# Reading a Protein Interface One Mutation at a Time

The surface covered by the binder is a greasy patch with a positively charged rim. The target is UPF0102 protein BFN03_05655 from *Rhodococcus*, and the binder is a small helical protein. Every structure and every effect on binding here is computed, taken from a structure prediction model's assessment of the interface; nothing was measured.

Target sequence: MAARYLTEAGMEIIDRNWRSRYGEVDLIAVEGDWLVFIEVKTRRGLRFGTPAEAVTFSKQRRIRLLAVEWLRDCGRHWSRVRFDVVAIVVGHGPRPQIEHVRDAF
Starting binder sequence: QELELSEEEEERLEEIFEEFVEENPELLERGSPDDAEDVENLAWAFSLYMIQKAASGELPFELLERLIENNIIVDIVKAFWRRINQ

Structure prediction before any mutation:
Amino acid sequence: MAARYLTEAGMEIIDRNWRSRYGEVDLIAVEGDWLVFIEVKTRRGLRFGTPAEAVTFSKQRRIRLLAVEWLRDCGRHWSRVRFDVVAIVVGHGPRPQIEHVRDAF
Amino acid sequence: QELELSEEEEERLEEIFEEFVEENPELLERGSPDDAEDVENLAWAFSLYMIQKAASGELPFELLERLIENNIIVDIVKAFWRRINQ
Repeated sequence: MAARYLTEAGMEIIDRNWRSRYGEVDLIAVEGDWLVFIEVKTRRGLRFGTPAEAVTFSKQRRIRLLAVEWLRDCGRHWSRVRFDVVAIVVGHGPRPQIEHVRDAF
Repeated sequence: QELELSEEEEERLEEIFEEFVEENPELLERGSPDDAEDVENLAWAFSLYMIQKAASGELPFELLERLIENNIIVDIVKAFWRRINQ
């Protein structure tokens, strides 16, 4: 599970599946001074490409809009904001593999 | 639907763009405002910078939402970048 992986890596999950008119953000977390908006993708073993290729430009723009709305609703200031991708690769071996790409978009 | 920017809004955005470039001069060193991919890359980086400014209270969220939703940041960055090359 992506949330458990990130928590074990030292991130604090502060919101999940946050929705607005623009869609949904999978995970929102804090890592040090960073507020992090996270897109979780599950990939099958036959799909190739980088994690950045797995999130379309249209989806990236939508996630950025969701982040702006969340920040407005949050009501506190944040000095560092970033967007990550967590890719979970299944069917490529006996166990799912997790790739965490910081500053993915 | 096109976004209408007031003169005050445009001036503020240009000030923020100049700060962005001053803080990240390497972003302009290898590109041209006449290359669509270079403009798109710079606009994408600038939009993240603007999200930071909004998060710290230095840019109204409503203005930023209008810019991103209407996908006009590329046009704005191209114009501002050309002015710097003056």

On the target, Leu65, Val68, Leu71, Val81 and Phe83 supply the greasy surface, while Arg21, Arg61, Arg64 and Arg72 supply positive charge. Binder helix 3 lays Trp44 over target Phe57, Gln60 and Arg64, Leu48 on Phe83, and Ile51 on Arg64 and Phe83. Its Ala55 packs on target Leu71 and Trp78 and pairs backbone to backbone with Trp78. Binder helix 4 adds Phe61, Leu64, Glu65, Ile68 and Glu69. Each step below is compared with the running best, which at first is the starting design.

## Step 1: Position 65

The mutation is lysine in place of Glu65 on binder helix 4. Assuming the binder acquires it, the complex with the target is predicted to be more stable, and lysine is carried forward. Glu65 packs on target Val68 and forms a salt bridge with Arg72. Lys65 instead pairs with target Glu69, though it sits near the like-charged Arg72, which binder Glu62 now engages. The new pairing with Glu69 may outweigh that repulsion.

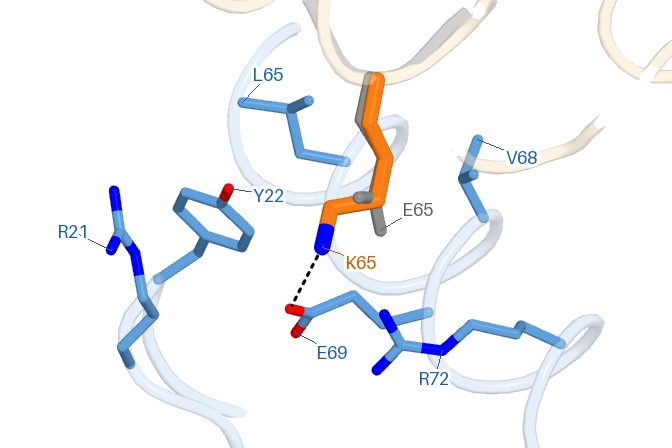
Lysine (orange) in place of binder Glu65 (gray), with target residues including Glu69, Arg72 and Val68 in blue. These views use one predicted model apiece and draw its polar contacts as dashes; a bond that most other predictions lack is treated as absent in the text.

## Step 2: Positions 51 and 61

The mutations are alanine in place of Ile51 on helix 3 and tyrosine in place of Phe61 on helix 4. The pair vs. the running best: much weaker, by prediction, so neither is kept. Ile51 packs on target Arg64, Val68 and Phe83, and Phe61 on Val68, Leu71 and Arg72. The model finds no reliable placement for the variant, so its contacts cannot be compared. Alanine's small side chain may fill too little of the greasy surface, but the pair is not separated.

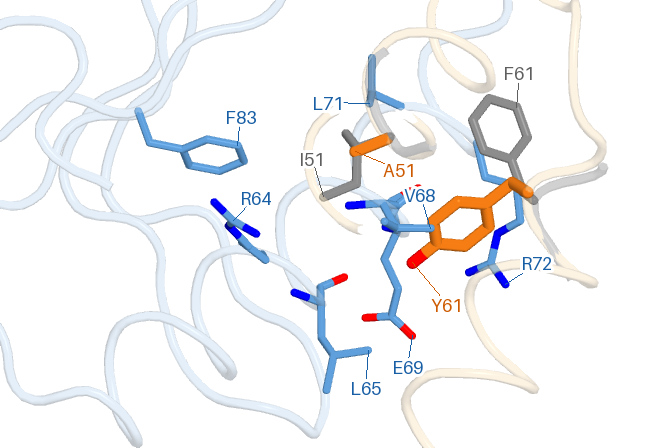
Alanine in place of Ile51 and tyrosine in place of Phe61, laid onto the earlier design's pose, near target Arg64, Val68, Leu71 and Phe83.

## Step 3: Positions 61 and 73

The mutations are histidine in place of Phe61 and glutamate in place of Ile73 on helix 5. It seems that this variant is predicted to bind the target more strongly than the running best, and both changes are carried forward. His61 keeps Phe61's packing on target Val68, Leu71 and Arg72, while residue 73 has no steady target contact before or after. The contacts do not explain the gain, nor show which mutation brings it.

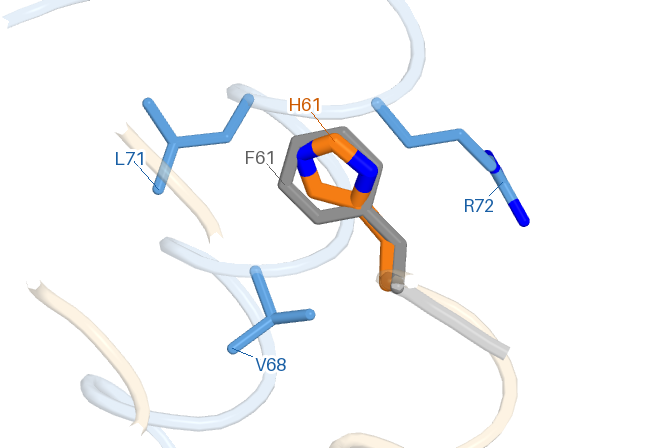
Histidine in place of binder Phe61, with target Val68, Leu71 and Arg72.

## Step 4: Positions 48 and 68

The mutations are valine in place of Leu48 and methionine in place of Ile68. Predicted affinity class for the pair: severely compromised; the running best stands. Leu48 packs on target Arg64 and Phe83, whereas Val48 only grazes Arg64. Met68 keeps its backbone hydrogen bond to Arg61 and packing on Leu65, and adds Arg64. Binder Ile51 loses Val68. These modest shifts do not account for so large a drop, and the blame cannot be divided.

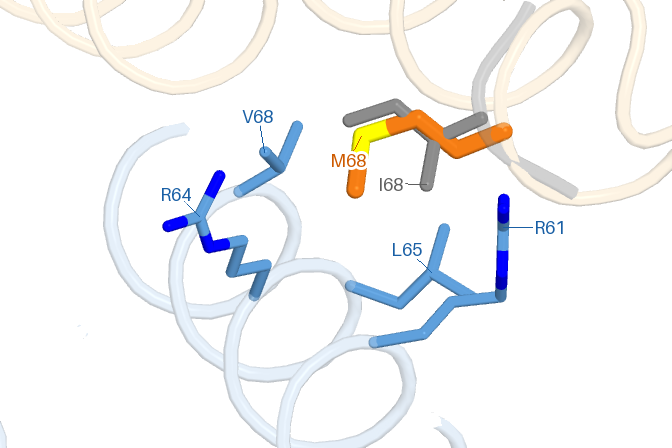
Methionine in place of binder Ile68, with target Arg61, Arg64, Leu65 and Val68.

## Step 5: Position 55

The mutation is glycine in place of Ala55 on helix 3. What it produces, where the target is concerned, is much weaker predicted binding, so alanine stays. Ala55 packs on target Leu71 and pairs backbone to backbone with Trp78. Gly55 loses both, making a backbone hydrogen bond to His77 instead, and Trp44 loses its backbone bond to Arg64. The lost pairing with Trp78 is a plausible cause.

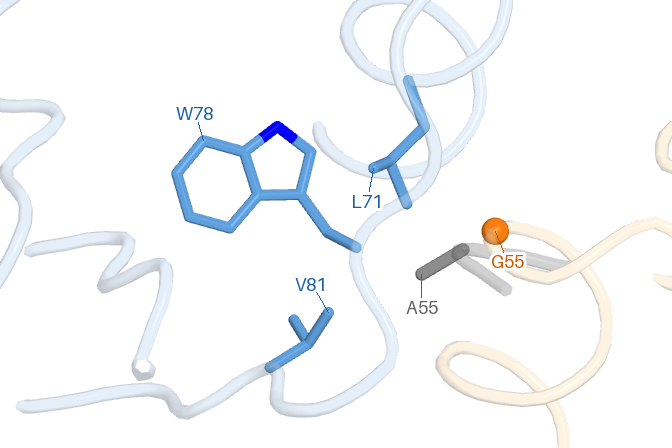
Glycine in place of binder Ala55, with target Leu71, Trp78 and Val81.

## Step 6: Positions 61 and 69

The mutations are isoleucine in place of His61 and phenylalanine in place of binder Glu69. Assuming the binder acquires both, the complex is predicted to be about as stable as before, and the running best is retained. Ile61 keeps all of His61's packing. Binder Glu69 makes a salt bridge with target Arg21 and a hydrogen bond to Tyr22, and packs on Tyr22 and Leu65. Phe69 gives up the polar contacts but keeps the packing and adds target Glu69, which may compensate.

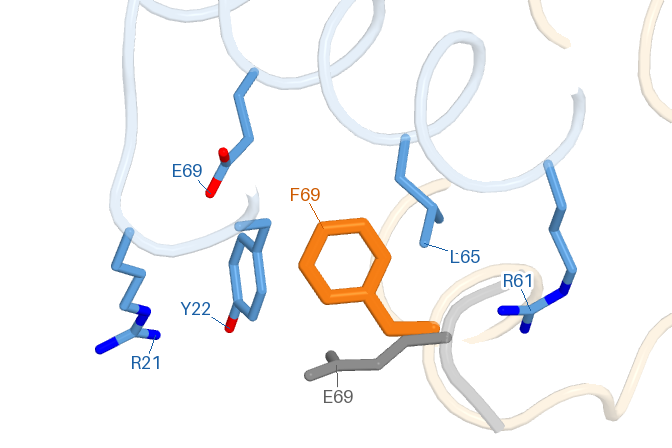
Phenylalanine in place of binder Glu69, with target Arg21, Tyr22, Arg61, Leu65 and Glu69.

## Step 7: Positions 48 and 69

The mutations are phenylalanine in place of Leu48 and aspartate in place of binder Glu69. The pair vs. the running best: much weaker, by prediction, and it is set aside. Phe48 keeps target Arg64 and Phe83 and adds Val81. Asp69 retains only Leu65, losing Arg21 and Tyr22. Aspartate's shorter side chain may cost the contact with Tyr22, although Phe48 could also contribute.

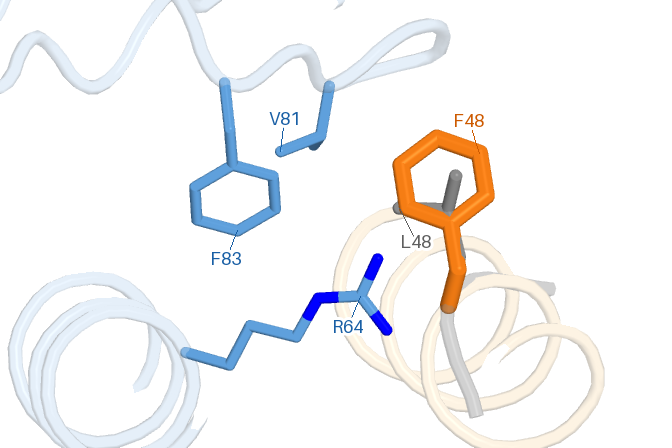
Phenylalanine in place of binder Leu48, with target Arg64, Val81 and Phe83.

## Step 8: Positions 48 and 56

The mutations are glycine in place of Leu48 and alanine in place of Ser56, both on helix 3. It seems that this variant is predicted to bind the target about as strongly as the running best, which stays unchanged. Gly48 loses Phe83 and scarcely meets Arg64. Ala56 gains a backbone-to-backbone hydrogen bond with Trp78, where Ser56 had only slight contact. Trp44 adds Phe105, while Ile51 and Gln52 add Val81; these gains may offset the missing leucine.

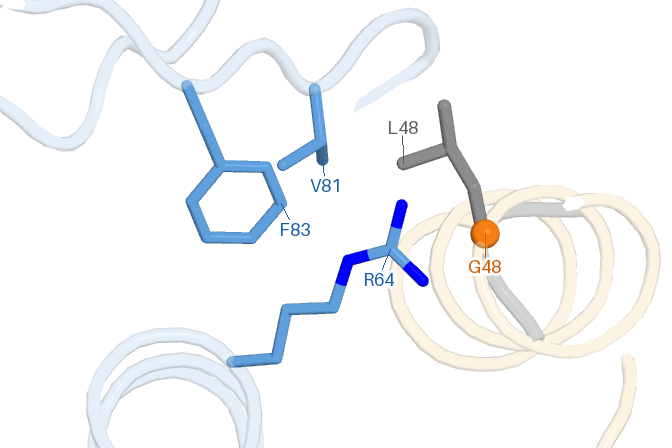
Glycine in place of binder Leu48, with target Arg64, Val81 and Phe83.

## Step 9: Positions 55 and 65

The mutations are glutamine in place of Ala55 and tryptophan in place of Lys65. Predicted affinity class for the pair: severely compromised, so neither is kept. Ala55 sits against target Leu71 and Trp78; Lys65 packs on Leu65 and pairs with target Glu69. No dependable placement emerges for the variant. Glutamine may be too bulky where alanine fits, but tryptophan's share is unknown.

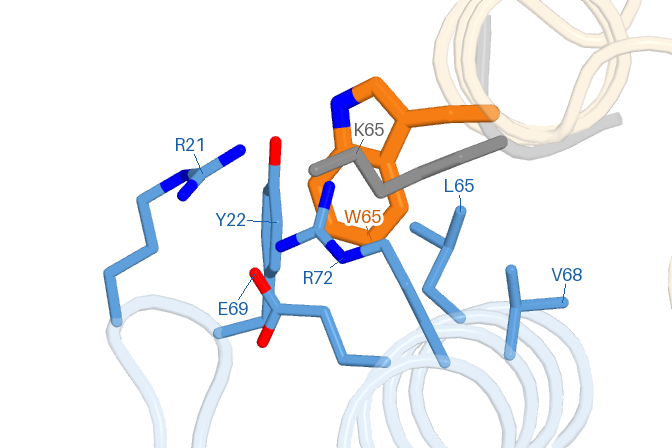
Tryptophan in place of binder Lys65, with target Arg21, Tyr22, Leu65, Val68, Glu69 and Arg72.

## Step 10: Positions 65 and 71

The mutations are aspartate in place of Lys65 and glutamate in place of Asn71, a loop residue. What they produce, where the target is concerned, is weaker predicted binding, and the running best stands. Asp65 gains a salt bridge with target Arg72 but loses Leu65 and Glu69. Glu71 packs on Arg61 in place of Asn71's hydrogen bond. Aspartate's negative charge may sit poorly near target Glu69, though either mutation could matter.

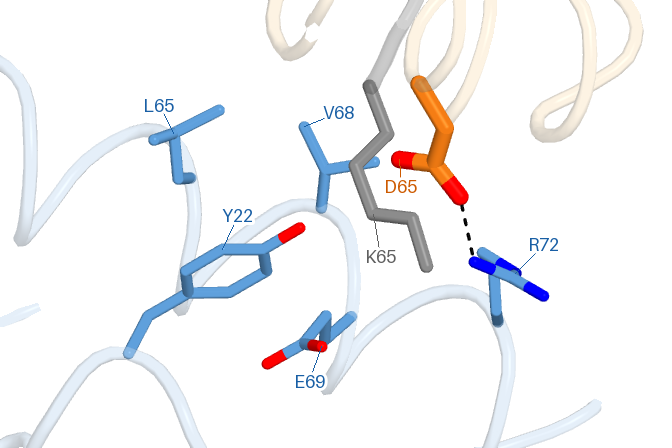
Aspartate in place of binder Lys65, with target Tyr22, Leu65, Val68, Glu69 and Arg72.

## Step 11: Positions 51 and 65

The mutations are histidine in place of Ile51 and glycine in place of Lys65. Assuming the binder acquires both, the complex is predicted to be much less stable; they are dropped. Ile51 packs on target Arg64, Val68 and Phe83, and Lys65 pairs with Glu69. The variant has no trustworthy placement. Polar histidine may suit the greasy surface poorly, but glycine's effect is not isolated.

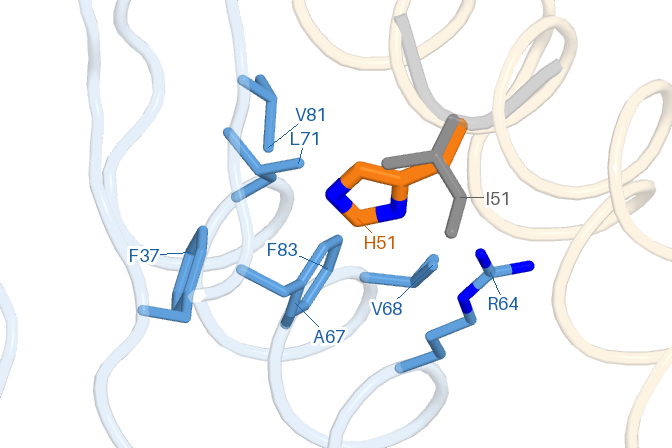
Histidine in place of binder Ile51, laid onto the earlier design's pose, near target Arg64, Val68, Leu71, Val81 and Phe83.

## Step 12: Positions 48 and 68

The mutations are histidine in place of Leu48 and leucine in place of Ile68. The pair vs. the running best: roughly equivalent, by prediction, and it is not carried forward. His48 keeps the packing on target Arg64 and Phe83. Leu68 keeps the backbone hydrogen bond to Arg61 and packing on Leu65. Only His61's contact with Val68 disappears. The preserved contacts fit the small effect.

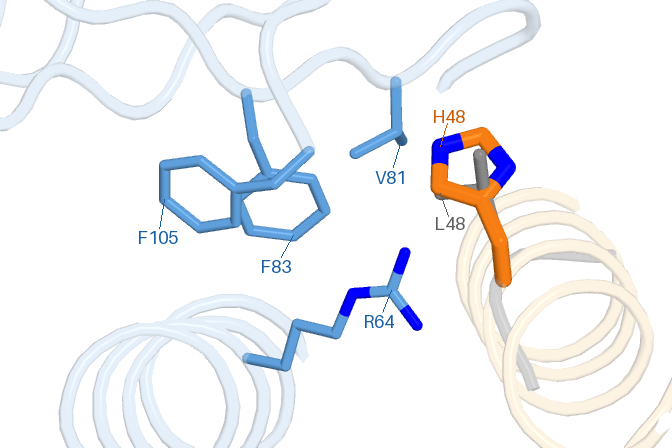
Histidine in place of binder Leu48, with target Arg64, Val81, Phe83 and Phe105.

## Step 13: Positions 55 and 61

The mutations are histidine in place of Ala55 and glutamate in place of His61. It seems that this variant is predicted to bind the target far less strongly than the running best, which remains in place. His55 packs on target Leu71, His77 and Trp78, and its side chain bonds to the backbone of Arg76 and Trp78, but the backbone pairing with Trp78 is gone. Glu61 gains a salt bridge with Arg72 and loses Leu71. Histidine's bulk may disturb the fit at position 55, though the pair is not separated.

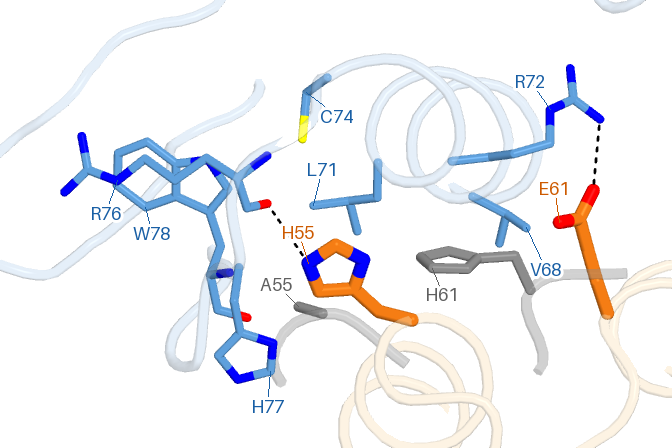
Histidine in place of binder Ala55 and glutamate in place of His61, with target Leu71, Arg72, His77 and Trp78.

## Step 14: Positions 44 and 56

The mutations are tyrosine in place of Trp44 and asparagine in place of Ser56. Predicted affinity class for the pair: compromised; both are rejected. Trp44 packs on target Phe57, Gln60, Arg61 and Arg64 and makes a backbone hydrogen bond to Arg64. Tyr44 barely meets Arg64, while Asn56 touches His77 and Trp78 as lightly as serine did. Tyrosine's smaller ring may cover too little surface.

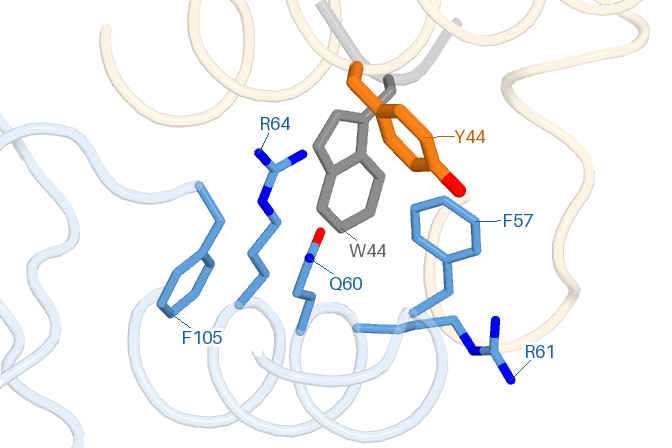
Tyrosine in place of binder Trp44, with target Phe57, Gln60, Arg61, Arg64 and Phe105.

## Step 15: Position 44

The mutation is threonine in place of Trp44. What it produces, where the target is concerned, is weaker predicted binding, so tryptophan stays. Thr44 keeps only slight contact with target Phe57 and Arg64. Ile68 and Asn71 gain packing on Arg61, but Ile68 loses its backbone bond there. With no other mutation present, the loss belongs to this one; threonine is probably too small to replace the broad indole.

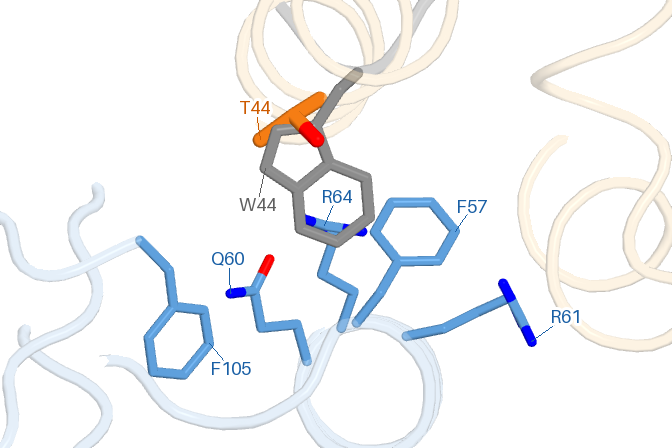
Threonine in place of binder Trp44, with target Phe57, Gln60, Arg61, Arg64 and Phe105.

## Step 16: Positions 65 and 68

The mutations are arginine in place of Lys65 and leucine in place of Ile68. Assuming the binder acquires both, the complex is predicted to be more stable, and both are carried forward. Arg65 gives up target Leu65 and Glu69 but packs on and hydrogen-bonds to Tyr22, despite nearby Arg21 and Arg72. Leu68 loses its backbone bond to Arg61 and only skims Leu65 and Val68. The new contact with Tyr22 may help, but the pair shares the credit.

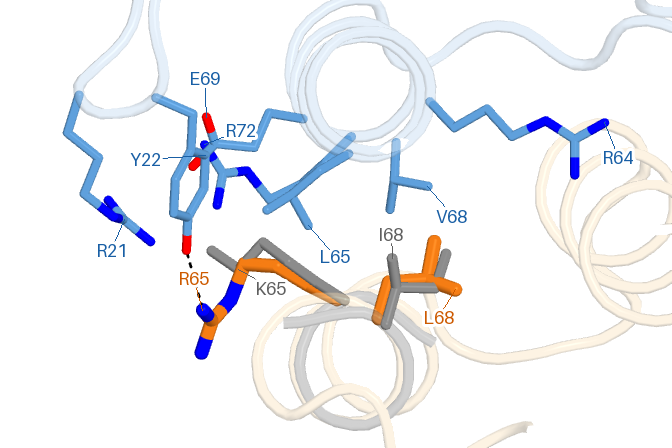
Arginine in place of binder Lys65 and leucine in place of Ile68, with target Arg21, Tyr22, Leu65, Val68 and Glu69.

## Step 17: Positions 56 and 69

The mutations are glutamate in place of Ser56 and leucine in place of binder Glu69. The pair vs. the running best: about equivalent, by prediction, and the running best is retained. Glu56 still makes only glancing contacts. Leu69 keeps the packing on target Tyr22 and Leu65 but loses the hydrogen bond to Tyr22; Arg65 also loses Tyr22. Leu68 gains Leu65. The retained packing at position 69 may cushion the polar losses.

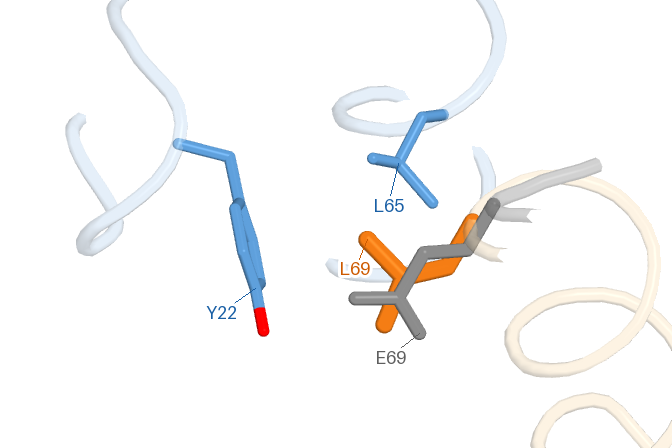
Leucine in place of binder Glu69, with target Tyr22 and Leu65.

## Step 18: Positions 20 and 51

The mutations are methionine in place of Phe20 on helix 1 and leucine in place of Ile51. It seems that this variant is predicted to bind the target less strongly than the running best, so neither is kept. Residue 20 has no steady target contact either way. Leu51 packs on target Val68 and Phe83 but loses Arg64. Leucine's different shape may fit less well, though an effect of Phe20 within the binder cannot be excluded.

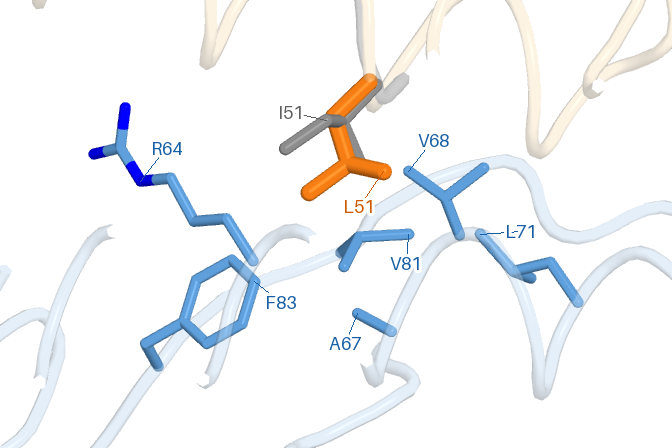
Leucine in place of binder Ile51, with target Arg64, Val68, Leu71, Val81 and Phe83.

## The Final Design

The overall best is the design from Step 16, predicted to bind far more strongly than the starting design. It carries His61, Arg65, Leu68 and Glu73.

Final binder sequence: QELELSEEEEERLEEIFEEFVEENPELLERGSPDDAEDVENLAWAFSLYMIQKAASGELPHELLRRLLENNIEVDIVKAFWRRINQ

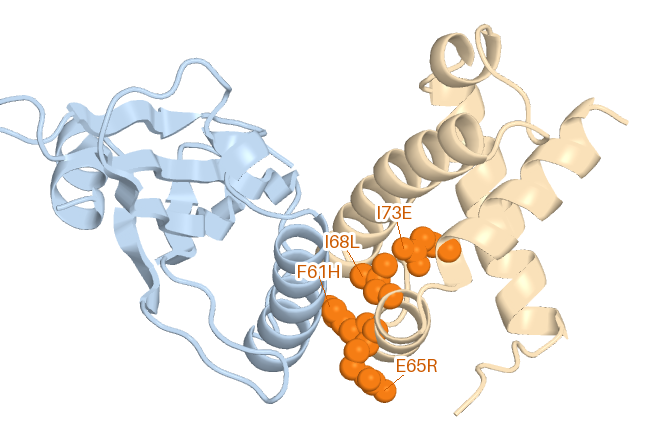
The whole final complex, with the target pale blue, the binder pale orange, and side chains that differ from the start shown as orange spheres.

## What This Target Wants from a Binder

The predictions favor a broad tryptophan at position 44, over target Phe57, Gln60, Arg61 and Arg64; threonine alone weakens the complex, and tyrosine does so in a pair. They favor alanine at 55, against Leu71 and Trp78: glycine alone is much worse, and the larger glutamine and histidine fare badly in pairs. Isoleucine is the safest choice at 51, facing Arg64 and Phe83, although every alternative there came with a second mutation.

At 65, a long, positively charged side chain is favored, reaching target Glu69 as lysine or Tyr22 as arginine. Lysine's gain over glutamate is isolated; arginine's is not. Aspartate, glycine and tryptophan are best avoided, with the same caution about pairs. At 69, glutamate, phenylalanine and leucine all keep packing on Tyr22 and Leu65, while shorter aspartate loses Tyr22 in a much weaker pair.

Position 48 follows no simple rule: glycine and histidine are tolerated in their pairs, but valine and phenylalanine appear in much weaker ones. Histidine is favored at 61 and isoleucine seems tolerated, whereas tyrosine and glutamate appear only in failing pairs. Above all, the predictions warn against counting contacts: His55 gains several, yet its variant is much weaker.